# Designing a minibinder against a phage protein

The target was a bacterial phage protein, or possibly one domain of it.

Target sequence: MTERGWHKHKNADGTTTYTQYEGDTIANMQKHATPQQKEKMNKELRHNPMPFKQGVNSFKMSKDGKHFTIKLSKTTAKAIATTGTAAAGGLFALLGPFWGYGASIATSLANVYGSGSIKNGVVGHGVVKTSPKGDATPYITSWGNQ

Starting minibinder: ESLAERLMDRFIASGGASLPLRVQYSGWRFARRELGPDMPLFKEYRAVFLRHLEAALRKHPEFDVDEMRRAFLQ

Folding the sequences together gives this model.
Amino acid sequence: MTERGWHKHKNADGTTTYTQYEGDTIANMQKHATPQQKEKMNKELRHNPMPFKQGVNSFKMSKDGKHFTIKLSKTTAKAIATTGTAAAGGLFALLGPFWGYGASIATSLANVYGSGSIKNGVVGHGVVKTSPKGDATPYITSWGNQ
Amino acid sequence: ESLAERLMDRFIASGGASLPLRVQYSGWRFARRELGPDMPLFKEYRAVFLRHLEAALRKHPEFDVDEMRRAFLQ
Repeated sequence: MTERGWHKHKNADGTTTYTQYEGDTIANMQKHATPQQKEKMNKELRHNPMPFKQGVNSFKMSKDGKHFTIKLSKTTAKAIATTGTAAAGGLFALLGPFWGYGASIATSLANVYGSGSIKNGVVGHGVVKTSPKGDATPYITSWGNQ
Repeated sequence: ESLAERLMDRFIASGGASLPLRVQYSGWRFARRELGPDMPLFKEYRAVFLRHLEAALRKHPEFDVDEMRRAFLQ
């Protein structure tokens, strides 16, 4: 099943995984990007040309929704970090149906890239914190290399 | 506080809204503020959110699906 270009798969353990080829992810980001942001993204695409193989981005959600994992290809992660999409409309397009997670992911990822630590694809782990009033806010708890 | 927000707060309080749906609702509030109601990207997200919300509401006949849809489309 596809939600805005993300292919959905429900796993036997009750978790749900969504995947998208990096080219589709970056195309979604570009729909709302400024010309400067588009040029930065295009630079990252040229440095990772993939006529036969593309990186794959994935988002995995626990059954109860309290935990999530985001895996981003090197090209996707660098495109997010270098374009500064956290505040721009491109951020909301990046994650498709998961844009509610986007500010946390983009902000946290920009810190990792600023440290010079992105050498490969990245994996982020996160939790959803709630308030007594029912607010639900995702937070990234760690980043690692794939 | 809008009618949509009051109705959604009641649905959340009933226990009917899953945690992922509540994250999407919080994202809807953020997107409405940051993008505005007329932005095509906001309207696309609102439609997806409403689809998920309406699916959840079908399990809770005590809530009026049409009223909630109308409130969010305002």

All structures and outcomes here were computed by structure prediction, and none was confirmed by experiment.

## Helix 2 and the target surface beneath it

The first variant had glutamate in place of the binder's Leu19, which lay against the target's Gly65, Lys66 and Val128. It was strongly disfavored by the calculation, and no reliable binding arrangement emerged. A charge was probably costly against nonpolar Val128, even with a lysine nearby.

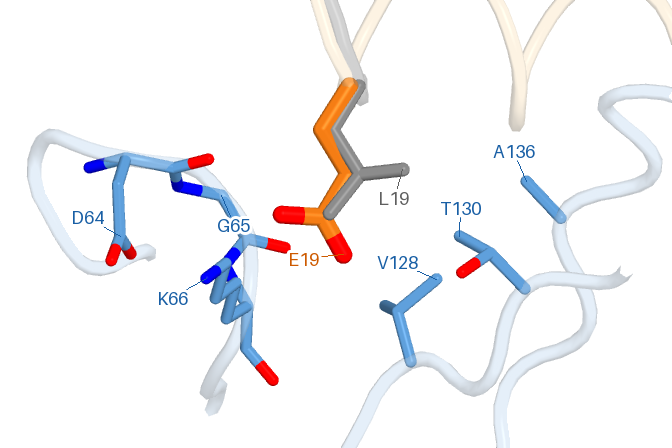
Glutamate in place of Leu19, overlaid on the earlier pose near the target's Gly65, Lys66 and Val128, with the old side chain gray, the new one orange and target residues blue. Only one of the repeated predictions is pictured each time, with dashes for its possible hydrogen bonds; only those that persist from model to model count as bonds in the text.

Next came arginine in place of the binder's Phe30, whose ring rested on the target's Phe92. This came out ahead in the prediction and was carried forward. The arginine leaned on the target's Ala103 instead. Its flexible chain may have suited a partly exposed spot, though the contacts alone did not explain the gain.

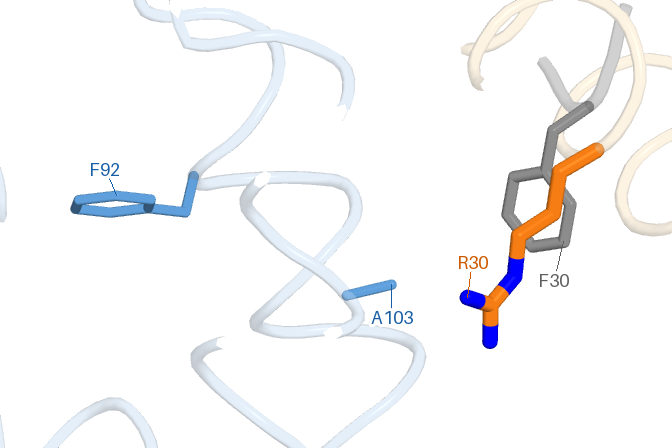
Arginine in place of Phe30, with the target's Phe92 and Ala103.

Serine was then tried in place of the binder's Arg22, which lay against the target's Gly134 and hydrogen-bonded to its backbone. The variant underperformed the best design so far in silico. Serine only grazed the target's Gly134 and Ala136, apparently too short to keep the bond. Elsewhere, the binder's Ile12 reached Gly134, and its Pro20 left the target's Gly65.

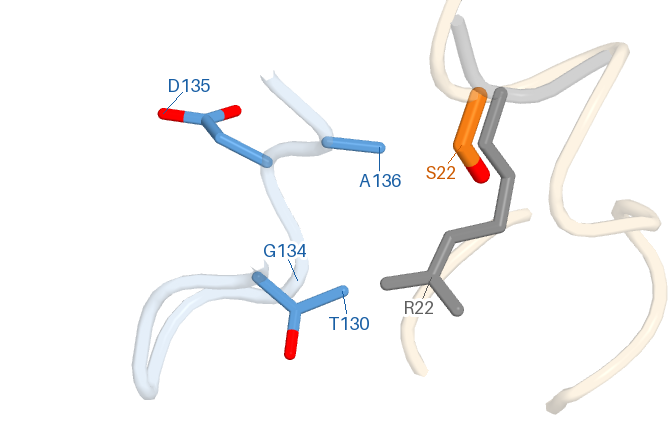
Serine in place of Arg22, near the target's Gly134 and Ala136.

The binder's Val23 nestled among the target's Gly100, Tyr101, Val128, Ala136 and Pro138. With alanine in its place, the design came out far behind in the prediction, and the model could not place it with confidence. Removing valine's two methyl branches presumably left this largely nonpolar pocket underfilled.

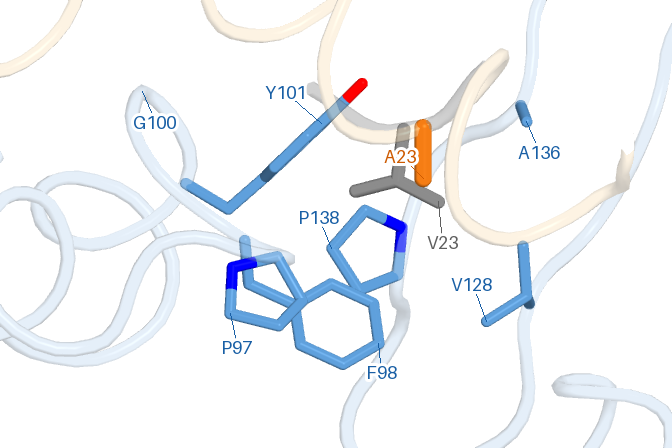
Alanine in place of Val23, among the target's Tyr101, Val128, Ala136 and Pro138.

Another variant paired alanine in place of Val23 with alanine in place of the binder's Gly27, which brushed the target's Trp99 and Gly100. The calculation strongly disfavored the pair, again without a dependable pose. An extra methyl one helical turn away evidently did not make up for the smaller residue in the pocket.

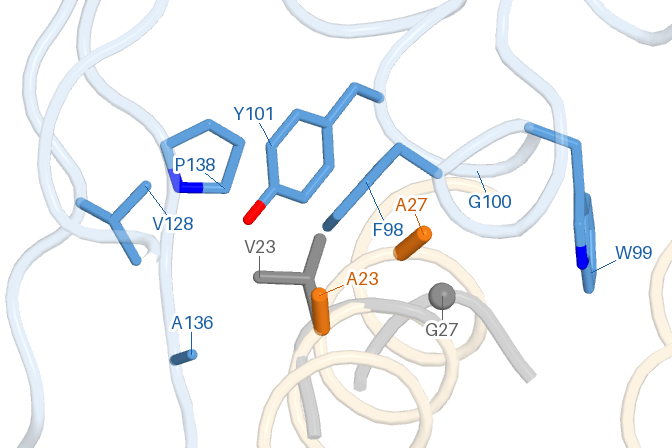
Alanines in place of Val23 and Gly27, with the target's Trp99, Gly100, Tyr101 and Val128.

Isoleucine then went in place of both Leu19 and Arg22, the binder residues beside the target's Val128 and Gly134, respectively. This variant came out behind. Ile19 kept the leucine's contacts and added the target's Thr130, while Ile22 settled against the target's Asp135 and Ala136. The lost backbone hydrogen bond was a plausible cause, but the two changes were not separated.

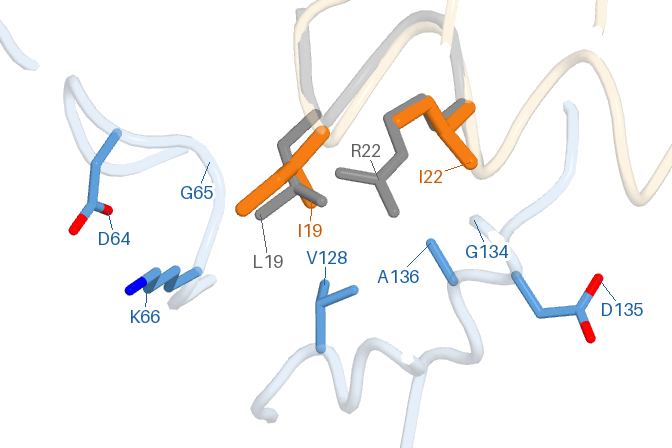
Isoleucines in place of Leu19 and Arg22, near the target's Lys66, Val128, Asp135 and Ala136.

Glutamine in place of the binder's Leu19 tested a neutral, polar group against the target's Gly65, Lys66 and Val128. It underperformed by a wide margin in silico, leaving the binder's position uncertain. Alongside the glutamate result, this suggested that the site needed a hydrophobic side chain, and that avoiding charge was not enough.

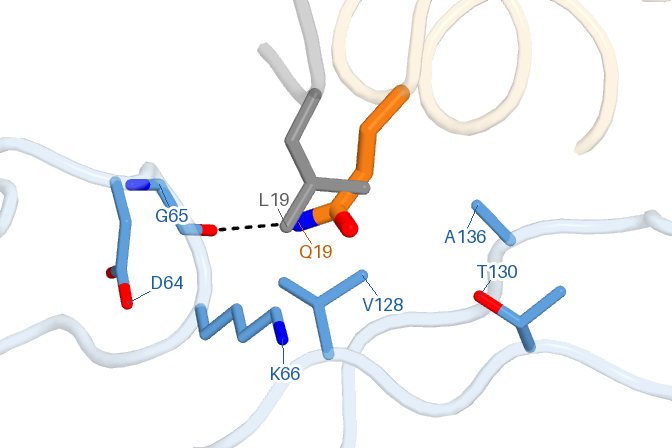
Glutamine in place of Leu19, near the target's Gly65, Lys66 and Val128.

## Helices 2 and 3 at the interface

One variant combined proline in place of the pocket residue Val23 with tyrosine in place of the binder's Glu44. That glutamate, on helix 3, formed a salt bridge with the target's Arg4 and a hydrogen bond with its His32. The result was heavily disfavored, with no trustworthy complex. Proline can distort a helix and tyrosine lacks the charge for a salt bridge, so either could have contributed.

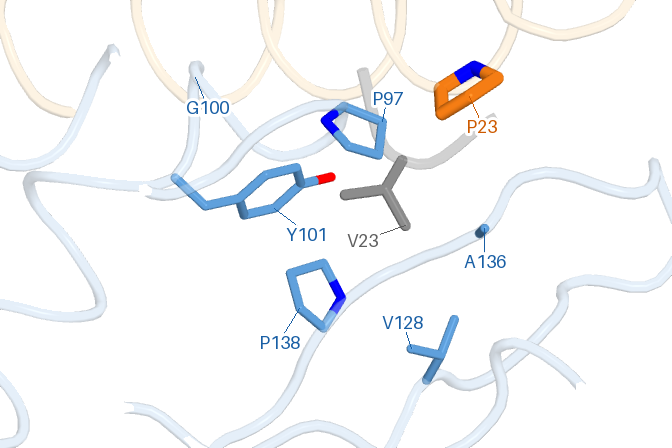
Proline in place of Val23, among the target's Gly100, Tyr101, Val128 and Pro138.

Leucine in place of the binder's Arg22 altered the side chain bonded to the backbone of the target's Gly134. The prediction put it far behind and offered no reliable pose. All the replacements tried here lacked arginine's long reach to a polar tip, which may explain their losses, though not why leucine fared especially poorly.

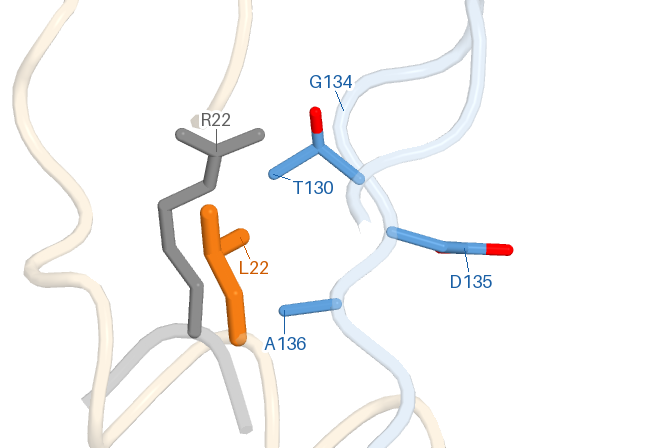
Leucine in place of Arg22, near the target's Gly134, Asp135 and Ala136.

The binder's Arg29 formed a salt bridge with the target's Asp135. Phenylalanine in its place came out about level with the best design so far and was not kept. The ring found no lasting contact with the target, so the bridge seemed to add little, as is common when water competes for exposed charges.

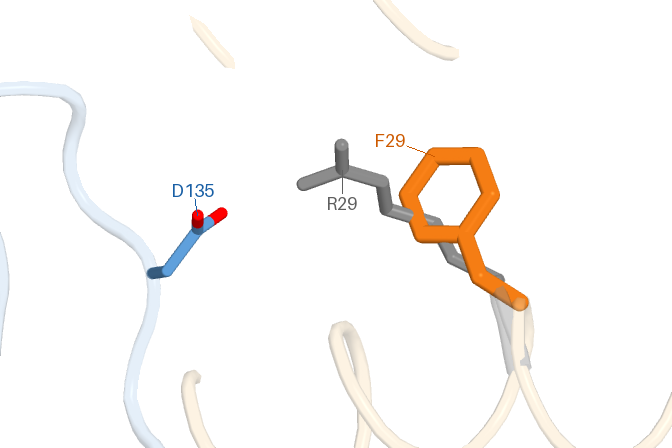
Phenylalanine in place of Arg29, with the target's Asp135.

Proline in place of Val23 returned, now with leucine in place of the binder's Tyr45, which lay on the target's Trp99 and hydrogen-bonded to the backbone of its Gly90. This variant badly underperformed in silico, and its placement was unresolved. Both proline variants had now fallen far behind, casting suspicion on the shared change without isolating it.

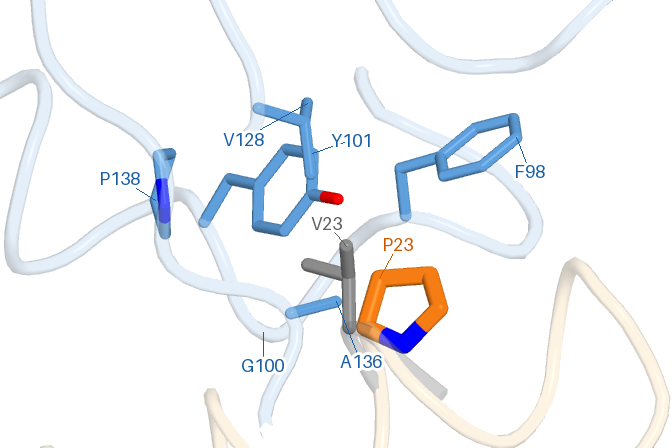
Proline in place of Val23, with the target's Tyr101, Val128, Ala136 and Pro138.

Valine was tried in place of the binder's Ser26, which hydrogen-bonded to the backbone of the target's Ala136. The calculation favored it, making it the best design so far. Valine gave up the bond and sat against the target's Asp135, perhaps covering that loop more closely. The binder's Ile12 gained the target's Gly134 and its Pro20 lost the target's Gly65, but the same shifts had accompanied the disfavored Ser22, so they were an unlikely explanation.

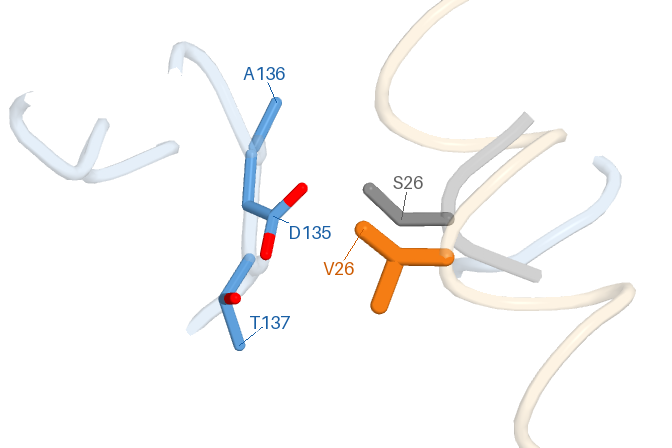
Valine in place of Ser26, beside the target's Asp135, Ala136 and Thr137.

Two binder tyrosines then changed together, with isoleucine in place of Tyr25 and glutamine in place of Tyr45. The former had skimmed the target's Asp135, and the latter now rested on its Ala93 and Trp99. The variant came out far behind in the prediction. Ile25 made no persistent contact, Gln45 touched the target's Phe92 and Trp99, and the binder's Trp28 also met Trp99. Losing a ring beside these aromatic residues may have hurt, although the change at 25 could share the blame.

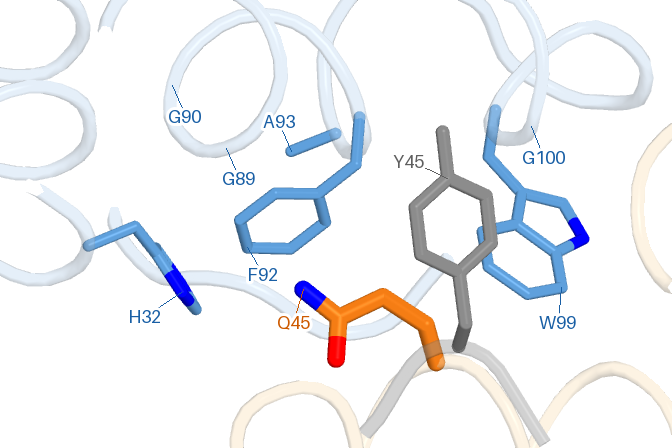
Glutamine in place of Tyr45, near the target's Phe92, Ala93 and Trp99.

## The amino terminus and the length of helix 2

Alanine in place of the binder's Val23 was tried again, now with Val26 present and the contacts around the target's Tyr101 and Val128 unchanged. It was strongly disfavored, and no convincing pose appeared. The neighboring valine apparently could not compensate for an underfilled pocket.

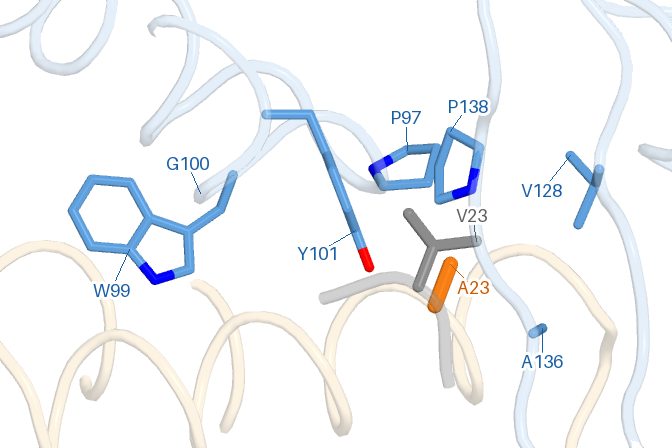
Alanine in place of Val23, with the target's Gly100, Tyr101, Val128 and Pro138.

Alanine in place of Val23 was also combined with asparagine in place of the binder's Glu1, which had only fleeting contact with the target's Lys133. In silico, this fell far short of the best design so far and gave no dependable arrangement. The pocket change alone had done the same, so little could be learned about the terminus.

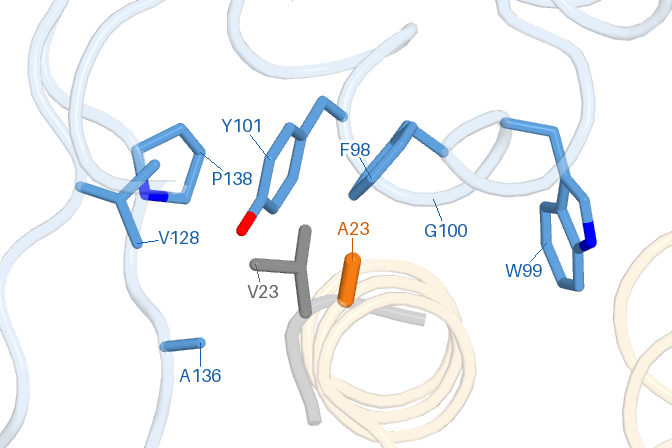
Alanine in place of Val23, near the target's Trp99, Tyr101, Ala136 and Pro138.

Next, glutamine went in place of the binder's Pro20, which touched the target's Met61, and tyrosine in place of the binder's Trp28, which had no stable contact at this stage. The pair outperformed the best design so far in silico, and both changes were kept. Gln20 lay against the target's Met61 and Tyr101, hydrogen-bonding to Tyr101 and to the backbone of the target's Gly65. Tyr28 just grazed the target's Trp99, and the binder's Arg51 lost a salt bridge to the target's Glu3. The new hydrogen bonds offered a plausible reason for the gain, but neither change was tested alone.

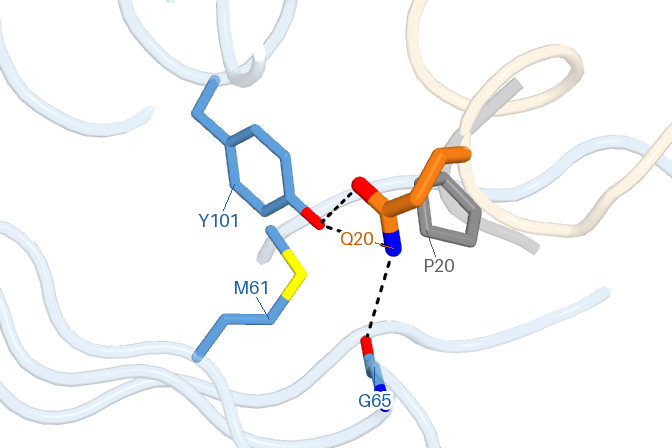
Glutamine in place of Pro20, with the target's Met61, Gly65 and Tyr101.

Arginine in place of the binder's Glu34 reversed the charge of a residue with no regular target contact. The calculation disfavored it. The arginine made only glancing contact with the target's Gly100 and Ala103, which did not explain the loss, although repulsion from the binder's Arg30 one turn away was possible.

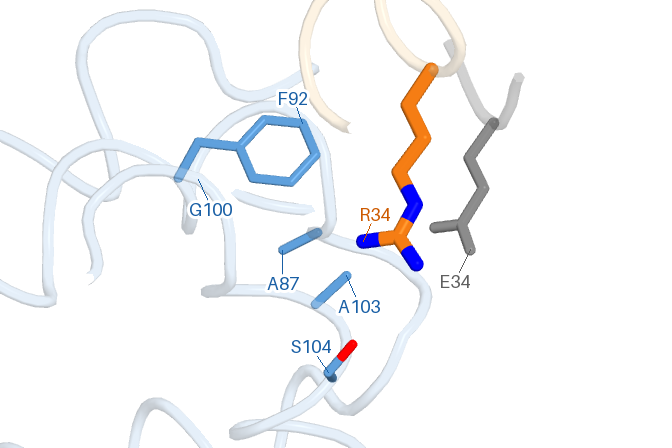
Arginine in place of Glu34, near the target's Gly100 and Ala103.

## The interface as a whole

The best design overall carried Gln20, Val26, Tyr28 and Arg30. It came out far ahead of the starting design in the prediction, with a confidently modelled interface.

Final sequence: ESLAERLMDRFIASGGASLQLRVQYVGYRRARRELGPDMPLFKEYRAVFLRHLEAALRKHPEFDVDEMRRAFLQ

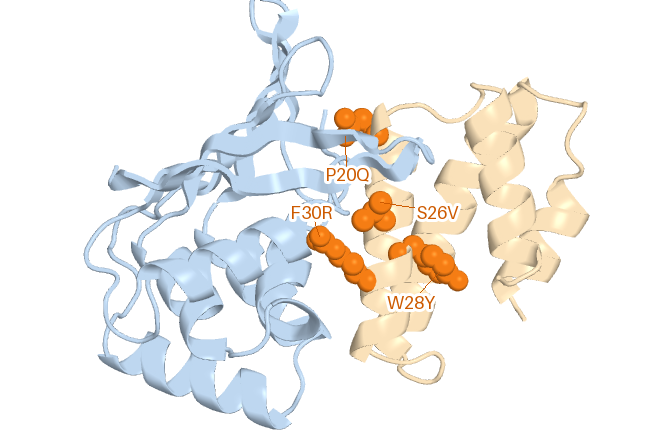
The final complex, with the target pale blue, the binder pale orange and the side chains that differ from the start as orange spheres.

The predictions favored an interface built on binder helix 2. They called for valine at 23 to fill the pocket around the target's Tyr101, Val128 and Pro138, a hydrophobic residue such as leucine at 19, and arginine at 22 to reach the target's Gly134 backbone. Around these, they preferred valine at 26, arginine at 30 and, together with Tyr28, a hydrogen-bonding glutamine at 20. The salt bridge from position 29 appeared dispensable.

On helix 3, the modelled binder covered the target's Trp99 with Tyr45, Val48 and Phe49, and paired Glu44 with the target's Arg4, though none of these was tested alone. The calculations argued against polar residues at 19, shorter side chains at 22, arginine at 34, and alanine or probably proline at 23.